The starting design is a 94-residue minibinder directed at the transcription regulator PadR N-terminal domain-containing protein. Nothing here is measured in a laboratory: the structures and the effect of every edit are computed predictions.

Target sequence: MNVQFKKGVLELVVLEEIKKTDQYGYELSQNIGKHLSIADGTLYPMLRRLVKEGVLETYSGKESSGPARKYYKITDSGKIHLEALKVEWRELVSAVERLISEKEG

Starting binder sequence: PSEETKREARELIKELKEIIKSGDNPEIAYVMIEILLYILKGKVTKPGVKLYIRILRRFLKRFEREGNKTLARIARRIIRILERILRELEKAEQ

Predicted complex (target, then binder):
């Protein structure tokens, strides 16, 4: 439960961040870190899986100088997946809130 | 996708629109419509199709647990369409 809860929440947050703007891995780690504690050992395998599943795609980009970066972009399939995750999240939150309210009654 | 598949997808969209009007799981019905629109656009990929089958199987388990026969039937129909498309994509690679 707790492990699966964390995984579902983290994936939703990752996809929302990438949907806002294409990002490379370090940048994404920093931006998510403002909201959630996340280890690189968790983030990069998730990104690799999401690319393999067709949720994300990658491209090389270069800003001004320095090495090219691998950017992650959400695909059309990924946007639909994200909406499905949001539905499941809202239902979970609603169910938990109902249980919490009934506990006092 | 074949013309028969397109016709089936459009018919399922019509059913889902009526379900949305009735208030029965409207957010899930909307996601199912988006999957059907993806099929109609014809820009399907093997990873995308496999992903949608997994999503729909999770919805199907929920509908079956809740006794929602109408949405369960629709989910099964969409899964069957996607499985057919997946087989066609796998044949095209050979």

The binder lays its second and third helices against a mostly helical target surface. From helix 2, Glu27 and Ile28 rest on target Val87, Val31 on target Glu83 and Ala84, and Glu34 on target Ile80. From helix 3, Leu51 meets target Val55 and His81, Tyr52 target Ser77 and Ile80, and Ile55 target His81 and Ala84. Binder Arg54, Arg58 and Arg62 form salt bridges with target Glu53, Glu88 and Glu91 respectively, and binder Glu27 forms another with target Arg90.

Each round edits the parent, the best design so far, and is compared with it.

## Round 1: Position 27

Glu27→Asp has no appreciable predicted effect. The shorter acid still touches target Val87 but loses the salt bridge to Arg90, suggesting that this pairing is dispensable. The parent stays.

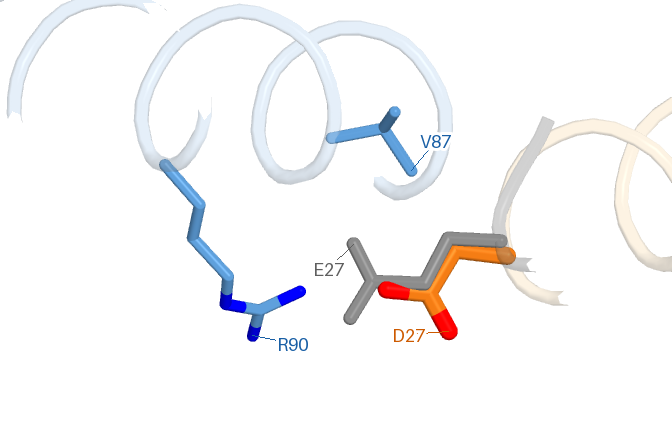
Glu27→Asp beside target Val87 and Arg90, with the old side chain gray, the new one orange and target residues blue. Throughout, dashed lines are the polar contacts of just the one model drawn; only those that persist from model to model count as bonds in the text.

## Round 2: Positions 25, 47 and 62

Asn25→Asp, Pro47→Leu and Arg62→Ile are together predicted to be neutral, and are not kept. Leu47 settles against target Gly54, which proline only grazed, and binder Tyr52 gains a hydrogen bond to target Ser77. However, loop residue Asp25 brings a like charge near target Glu91, and binder positions 54 and 62 lose their salt bridges. Gains and losses may cancel.

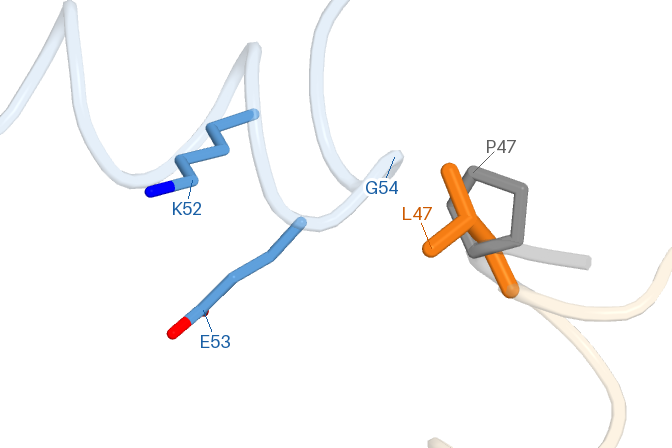
Pro47→Leu with target Lys52, Glu53 and Gly54.

## Round 3: Positions 27, 47 and 62

For Glu27→Lys, Pro47→Asp and Arg62→Gln, the predicted effect is negative, and the set is dropped. The binder cannot be placed reliably. Lys27 could repel target Arg90, Asp47 could repel target Glu53, and Gln62 lacks the charge to pair with target Glu91, but these possibilities cannot be separated.

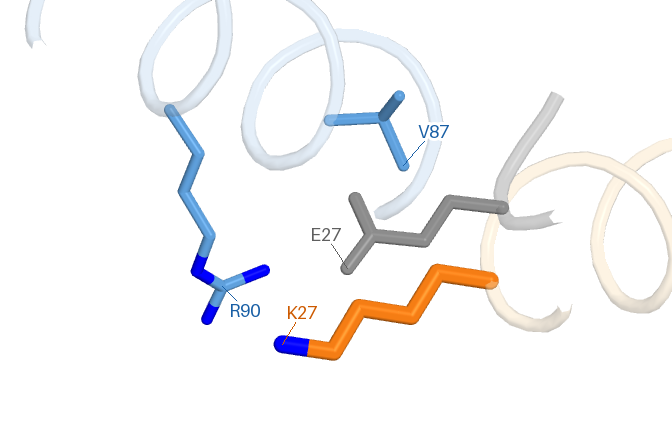
Glu27→Lys with target Val87 and Arg90.

## Round 4: Position 28

Ile28→Thr has a positive predicted effect and becomes the parent. Isoleucine lay against target Val87, whereas the smaller, more polar threonine only brushes it. Elsewhere, binder Tyr52 gains a hydrogen bond to target Ser77. Less bulk on helix 2 may let the binder seat differently.

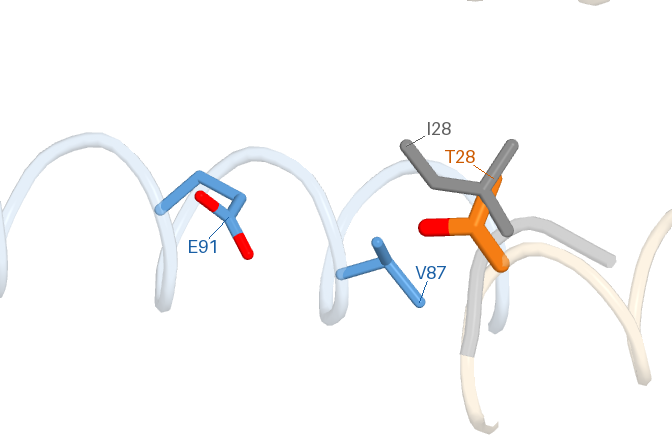
Ile28→Thr with target Val87 and Glu91.

## Round 5: Positions 27, 51 and 55

The predicted effect of Glu27→Met, Leu51→Phe and Ile55→Asn is strongly negative, so none is retained. No dependable binding arrangement emerges. The edits remove the charge facing target Arg90, enlarge the residue against target Val55, Ser77 and His81, and put a polar amide where isoleucine covered target His81 and Ala84. Any could contribute.

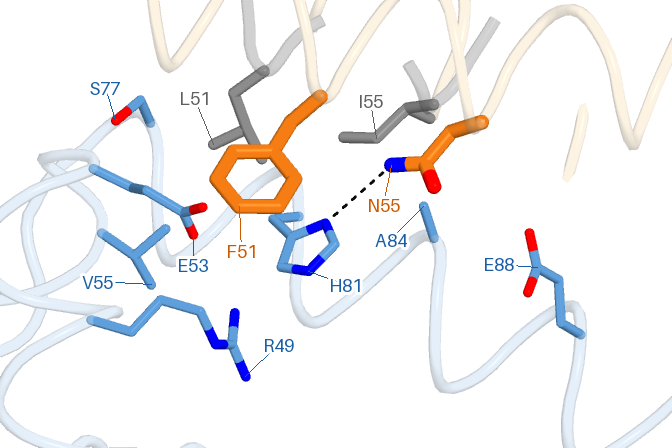
Leu51→Phe and Ile55→Asn with target residues including Val55, Ser77, His81 and Ala84.

## Round 6: Position 27

Glu27→Ile gives a strongly negative predicted effect and is discarded. The parent's glutamate pairs with target Arg90, while the variant's placement is uncertain. Since aspartate lost that bridge harmlessly, the branched hydrophobic side chain may itself be the difficulty.

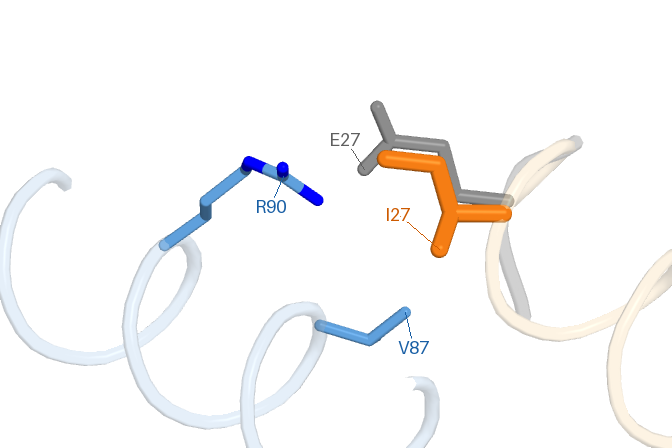
Glu27→Ile, laid onto the earlier design's pose, with target Val87 and Arg90.

## Round 7: Position 55

With Ile55→Leu the predicted effect is negative, and isoleucine stays. The parent's contacts with target His81 and Ala84 give way to a complex that cannot be modelled with confidence. These residues share size and hydrophobicity but branch differently, so shape probably matters here.

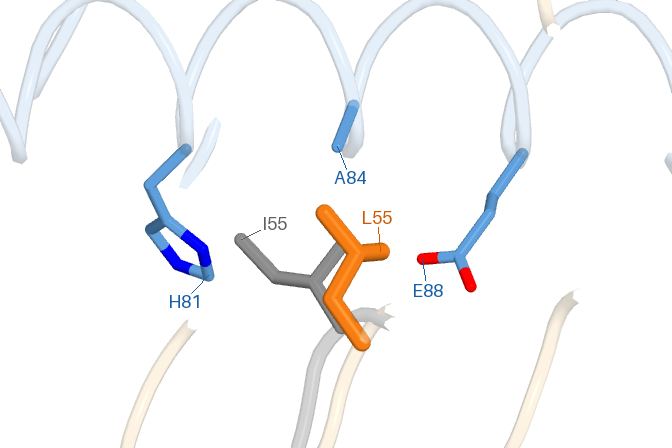
Ile55→Leu with target His81, Ala84 and Glu88.

## Round 8: Positions 34, 48 and 62

Glu34→Ala, Gly48→Ala and Arg62→Lys leave the prediction essentially unchanged and are set aside. Ala34 still meets target Ile80, and Ala48, like glycine, skims target Ser77. Lys62 adds a salt bridge with target Glu91, against which this parent's arginine merely packs, but binder Tyr52 loses its hydrogen bond.

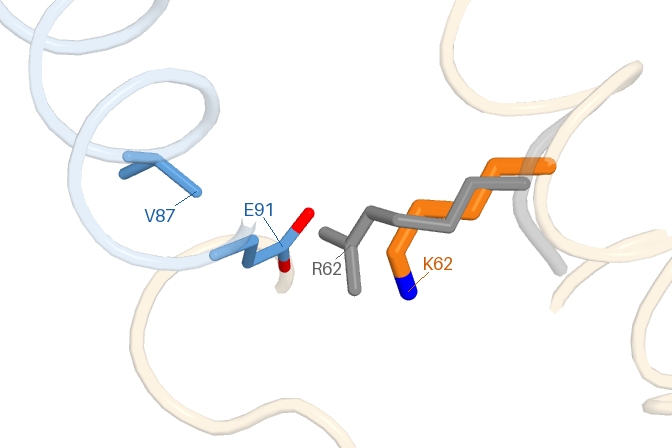
Arg62→Lys with target Val87 and Glu91.

## Round 9: Position 27

On its own, Glu27→Met has a strongly negative predicted effect and is rejected. The design that paired with target Arg90 no longer docks convincingly, so this edit could account for round 5 by itself. Methionine is unbranched, which suggests that hydrophobic bulk, more than branching, is unwelcome here.

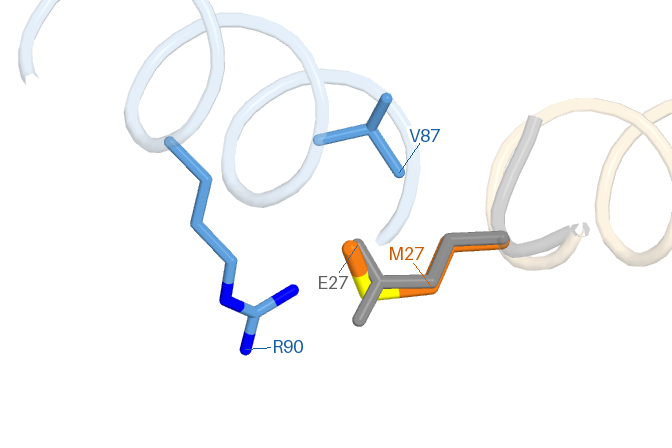
Glu27→Met, laid onto the earlier design's pose, with target Val87 and Arg90.

## Round 10: Position 52

The predicted effect of Tyr52→Phe is strongly positive, making this variant the parent. Removing the hydroxyl sacrifices the hydrogen bond to target Ser77, but the ring stays against Ser77 and Ile80, and binder Tyr38 now also packs on Ser77. A hydroxyl must shed water to enter an interface, and its hydrogen bond may not have repaid that cost.

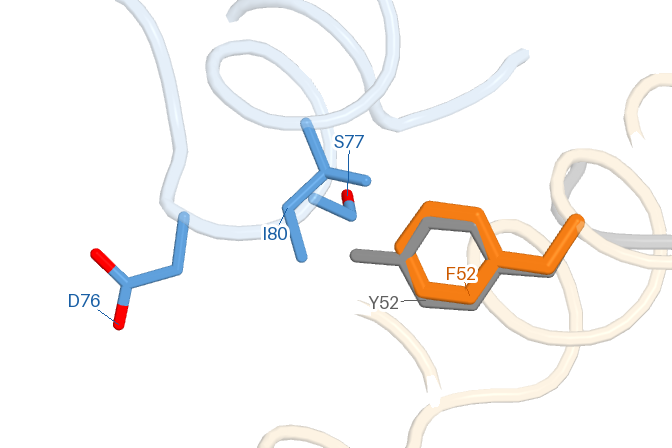
Tyr52→Phe with target Asp76, Ser77 and Ile80.

## Round 11: Position 14

Lys14→Arg makes no clear predicted difference and is not adopted. This helix 1 position keeps its positive charge, and neither residue holds a lasting contact with the target.

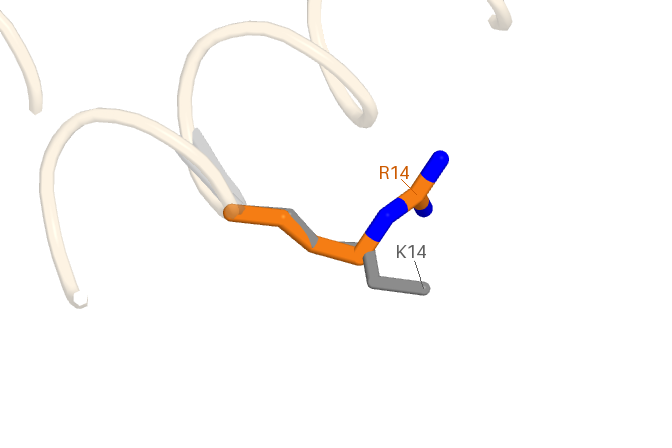
Lys14→Arg, with no target residue close enough to draw.

## Round 12: Positions 48, 62 and 81

Combining Gly48→Ala, Arg62→Lys and Ile81→Val yields a positive predicted effect, and all three are carried forward. Ala48 still only grazes target Ser77, and Lys62 keeps the packing and salt bridge that arginine now makes with target Glu91. Binder position 81, on helix 4, remains out of steady contact, while binder Tyr38 gains a contact with target Asp76. Alanine may steady helix 3, but no edit can be credited alone; round 8 differed in both parent and third edit.

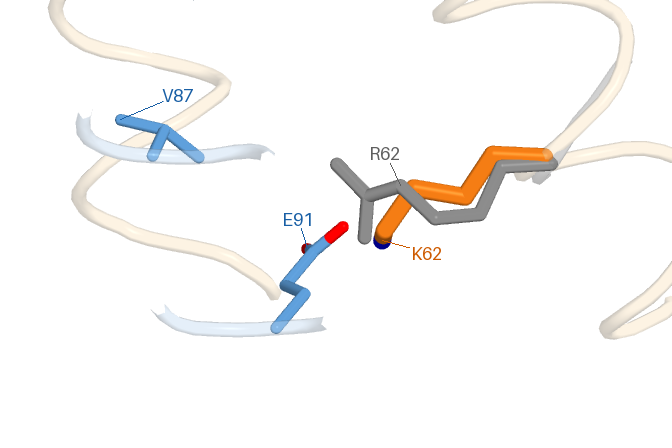
Arg62→Lys with target Val87 and Glu91.

## Round 13: Position 78

Ile78→Met is predicted to be neutral, and the parent stands. One hydrophobic residue replaces another on helix 4, neither engaging the target consistently.

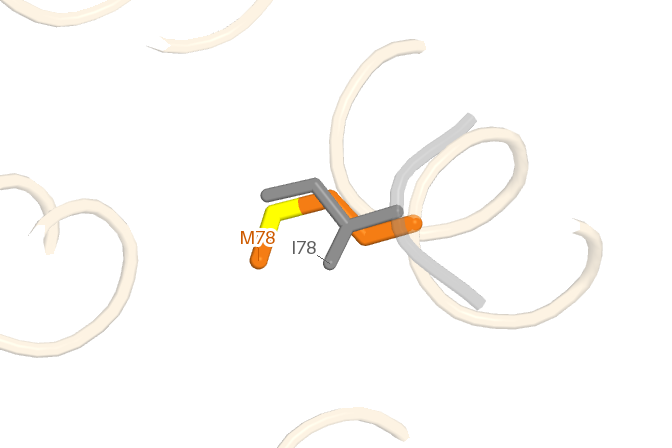
Ile78→Met, with no target residue near enough to show.

## Round 14: Position 55

For Ile55→Lys the predicted effect is negative, so isoleucine is retained. Lysine keeps target Ala84 and gains a salt bridge to Glu88, but leaves His81. Binder Leu51 also loses target Val55 and Ser77, and binder Tyr38 loses target Asp76. As with leucine, isoleucine's particular fit seems hard to replace, even with a new charge pair.

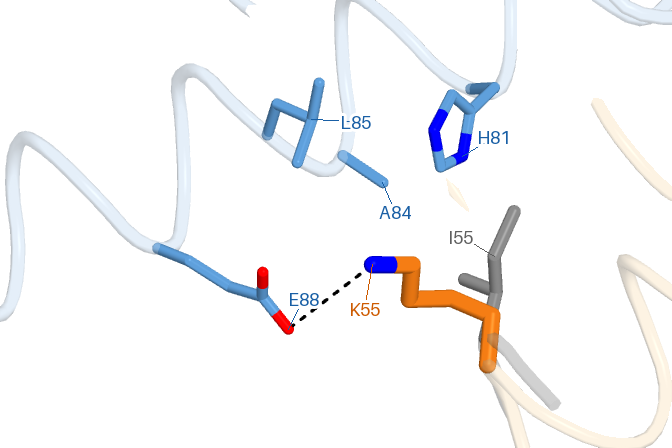
Ile55→Lys with target His81, Ala84, Leu85 and Glu88.

## Round 15: Positions 27, 34 and 38

Glu27→Pro, Glu34→Arg and Tyr38→His produce little predicted change and are not taken up. Pro27 touches target Val87 without bridging to Arg90, and Arg34 still lies on target Ile80. His38 keeps Ile80 but gives up tyrosine's contacts with target Asp76 and Ser77. In this combination, compact proline is tolerated at position 27, so a negative charge is not obligatory.

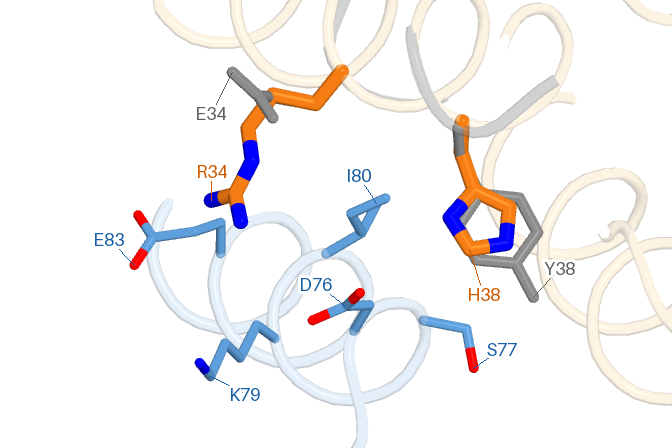
Tyr38→His and Glu34→Arg with target Asp76, Ser77, Lys79, Ile80 and Glu83.

## Round 16: Position 37

The prediction holds level with Leu37→Lys, and leucine stays. Although on helix 2, this position makes no persistent target contact with either side chain, which may explain why a charge is tolerated.

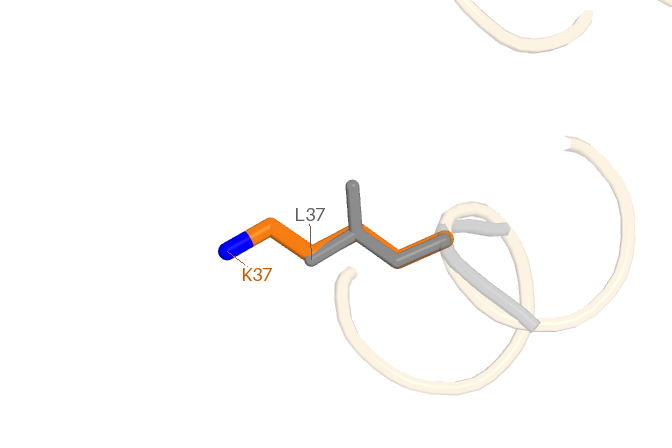
Leu37→Lys, with no target residue within drawing range.

## Round 17: Position 34

Glu34→Ser has a negligible predicted effect, leaving the parent in place. Serine meets target Ile80, as glutamate, alanine and arginine do, so this contact appears indifferent to length and charge.

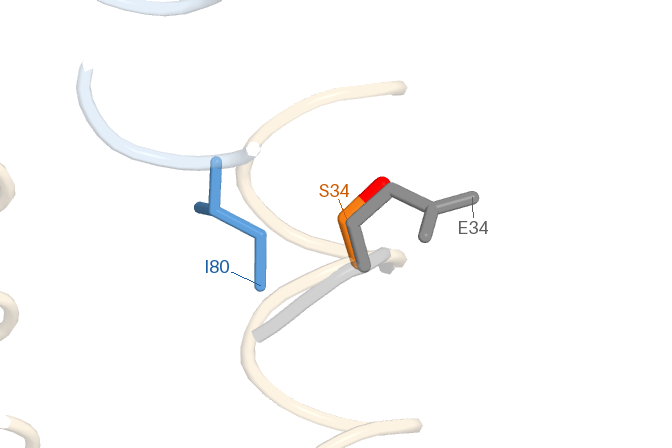
Glu34→Ser with target Ile80.

## The resulting design

The best design is that of round 12, carrying Ile28→Thr, Gly48→Ala, Tyr52→Phe, Arg62→Lys and Ile81→Val. It is predicted to be far better than the start, with a confidently modelled interface.

Final binder sequence: PSEETKREARELIKELKEIIKSGDNPETAYVMIEILLYILKGKVTKPAVKLFIRILRRFLKKFEREGNKTLARIARRIIRVLERILRELEKAEQ

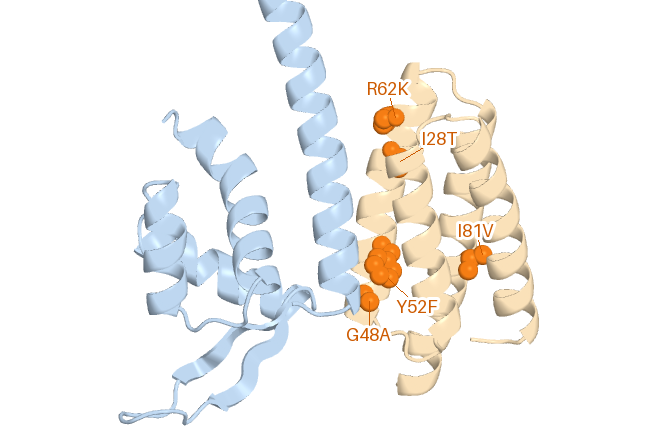
The whole final complex, with the target pale blue, the binder pale orange and side chains that differ from the start as orange spheres.

## What the target wants from a binder

The predictions favor a largely hydrophobic center against target Ser77, Ile80, His81 and Ala84, supplied by binder Leu51, Phe52 and Ile55 and flanked by Val31, Tyr38 and Phe59. The clearest preferences are phenylalanine over tyrosine at 52, isoleucine over leucine or lysine at 55, and threonine over isoleucine at 28, near target Val87.

Binder Arg54, Arg58 and Lys62 complement target Glu53, Glu88 and Glu91, although none of these salt bridges is tested alone. Binder position 27 accepts glutamate, aspartate or, in combination, proline, while position 34 is permissive.

The predictions argue against isoleucine or methionine at 27, and against trading the packing at 55 for a salt bridge. An extra polar contact does not by itself improve a design; on this surface, the fit of the central side chains appears to count for more.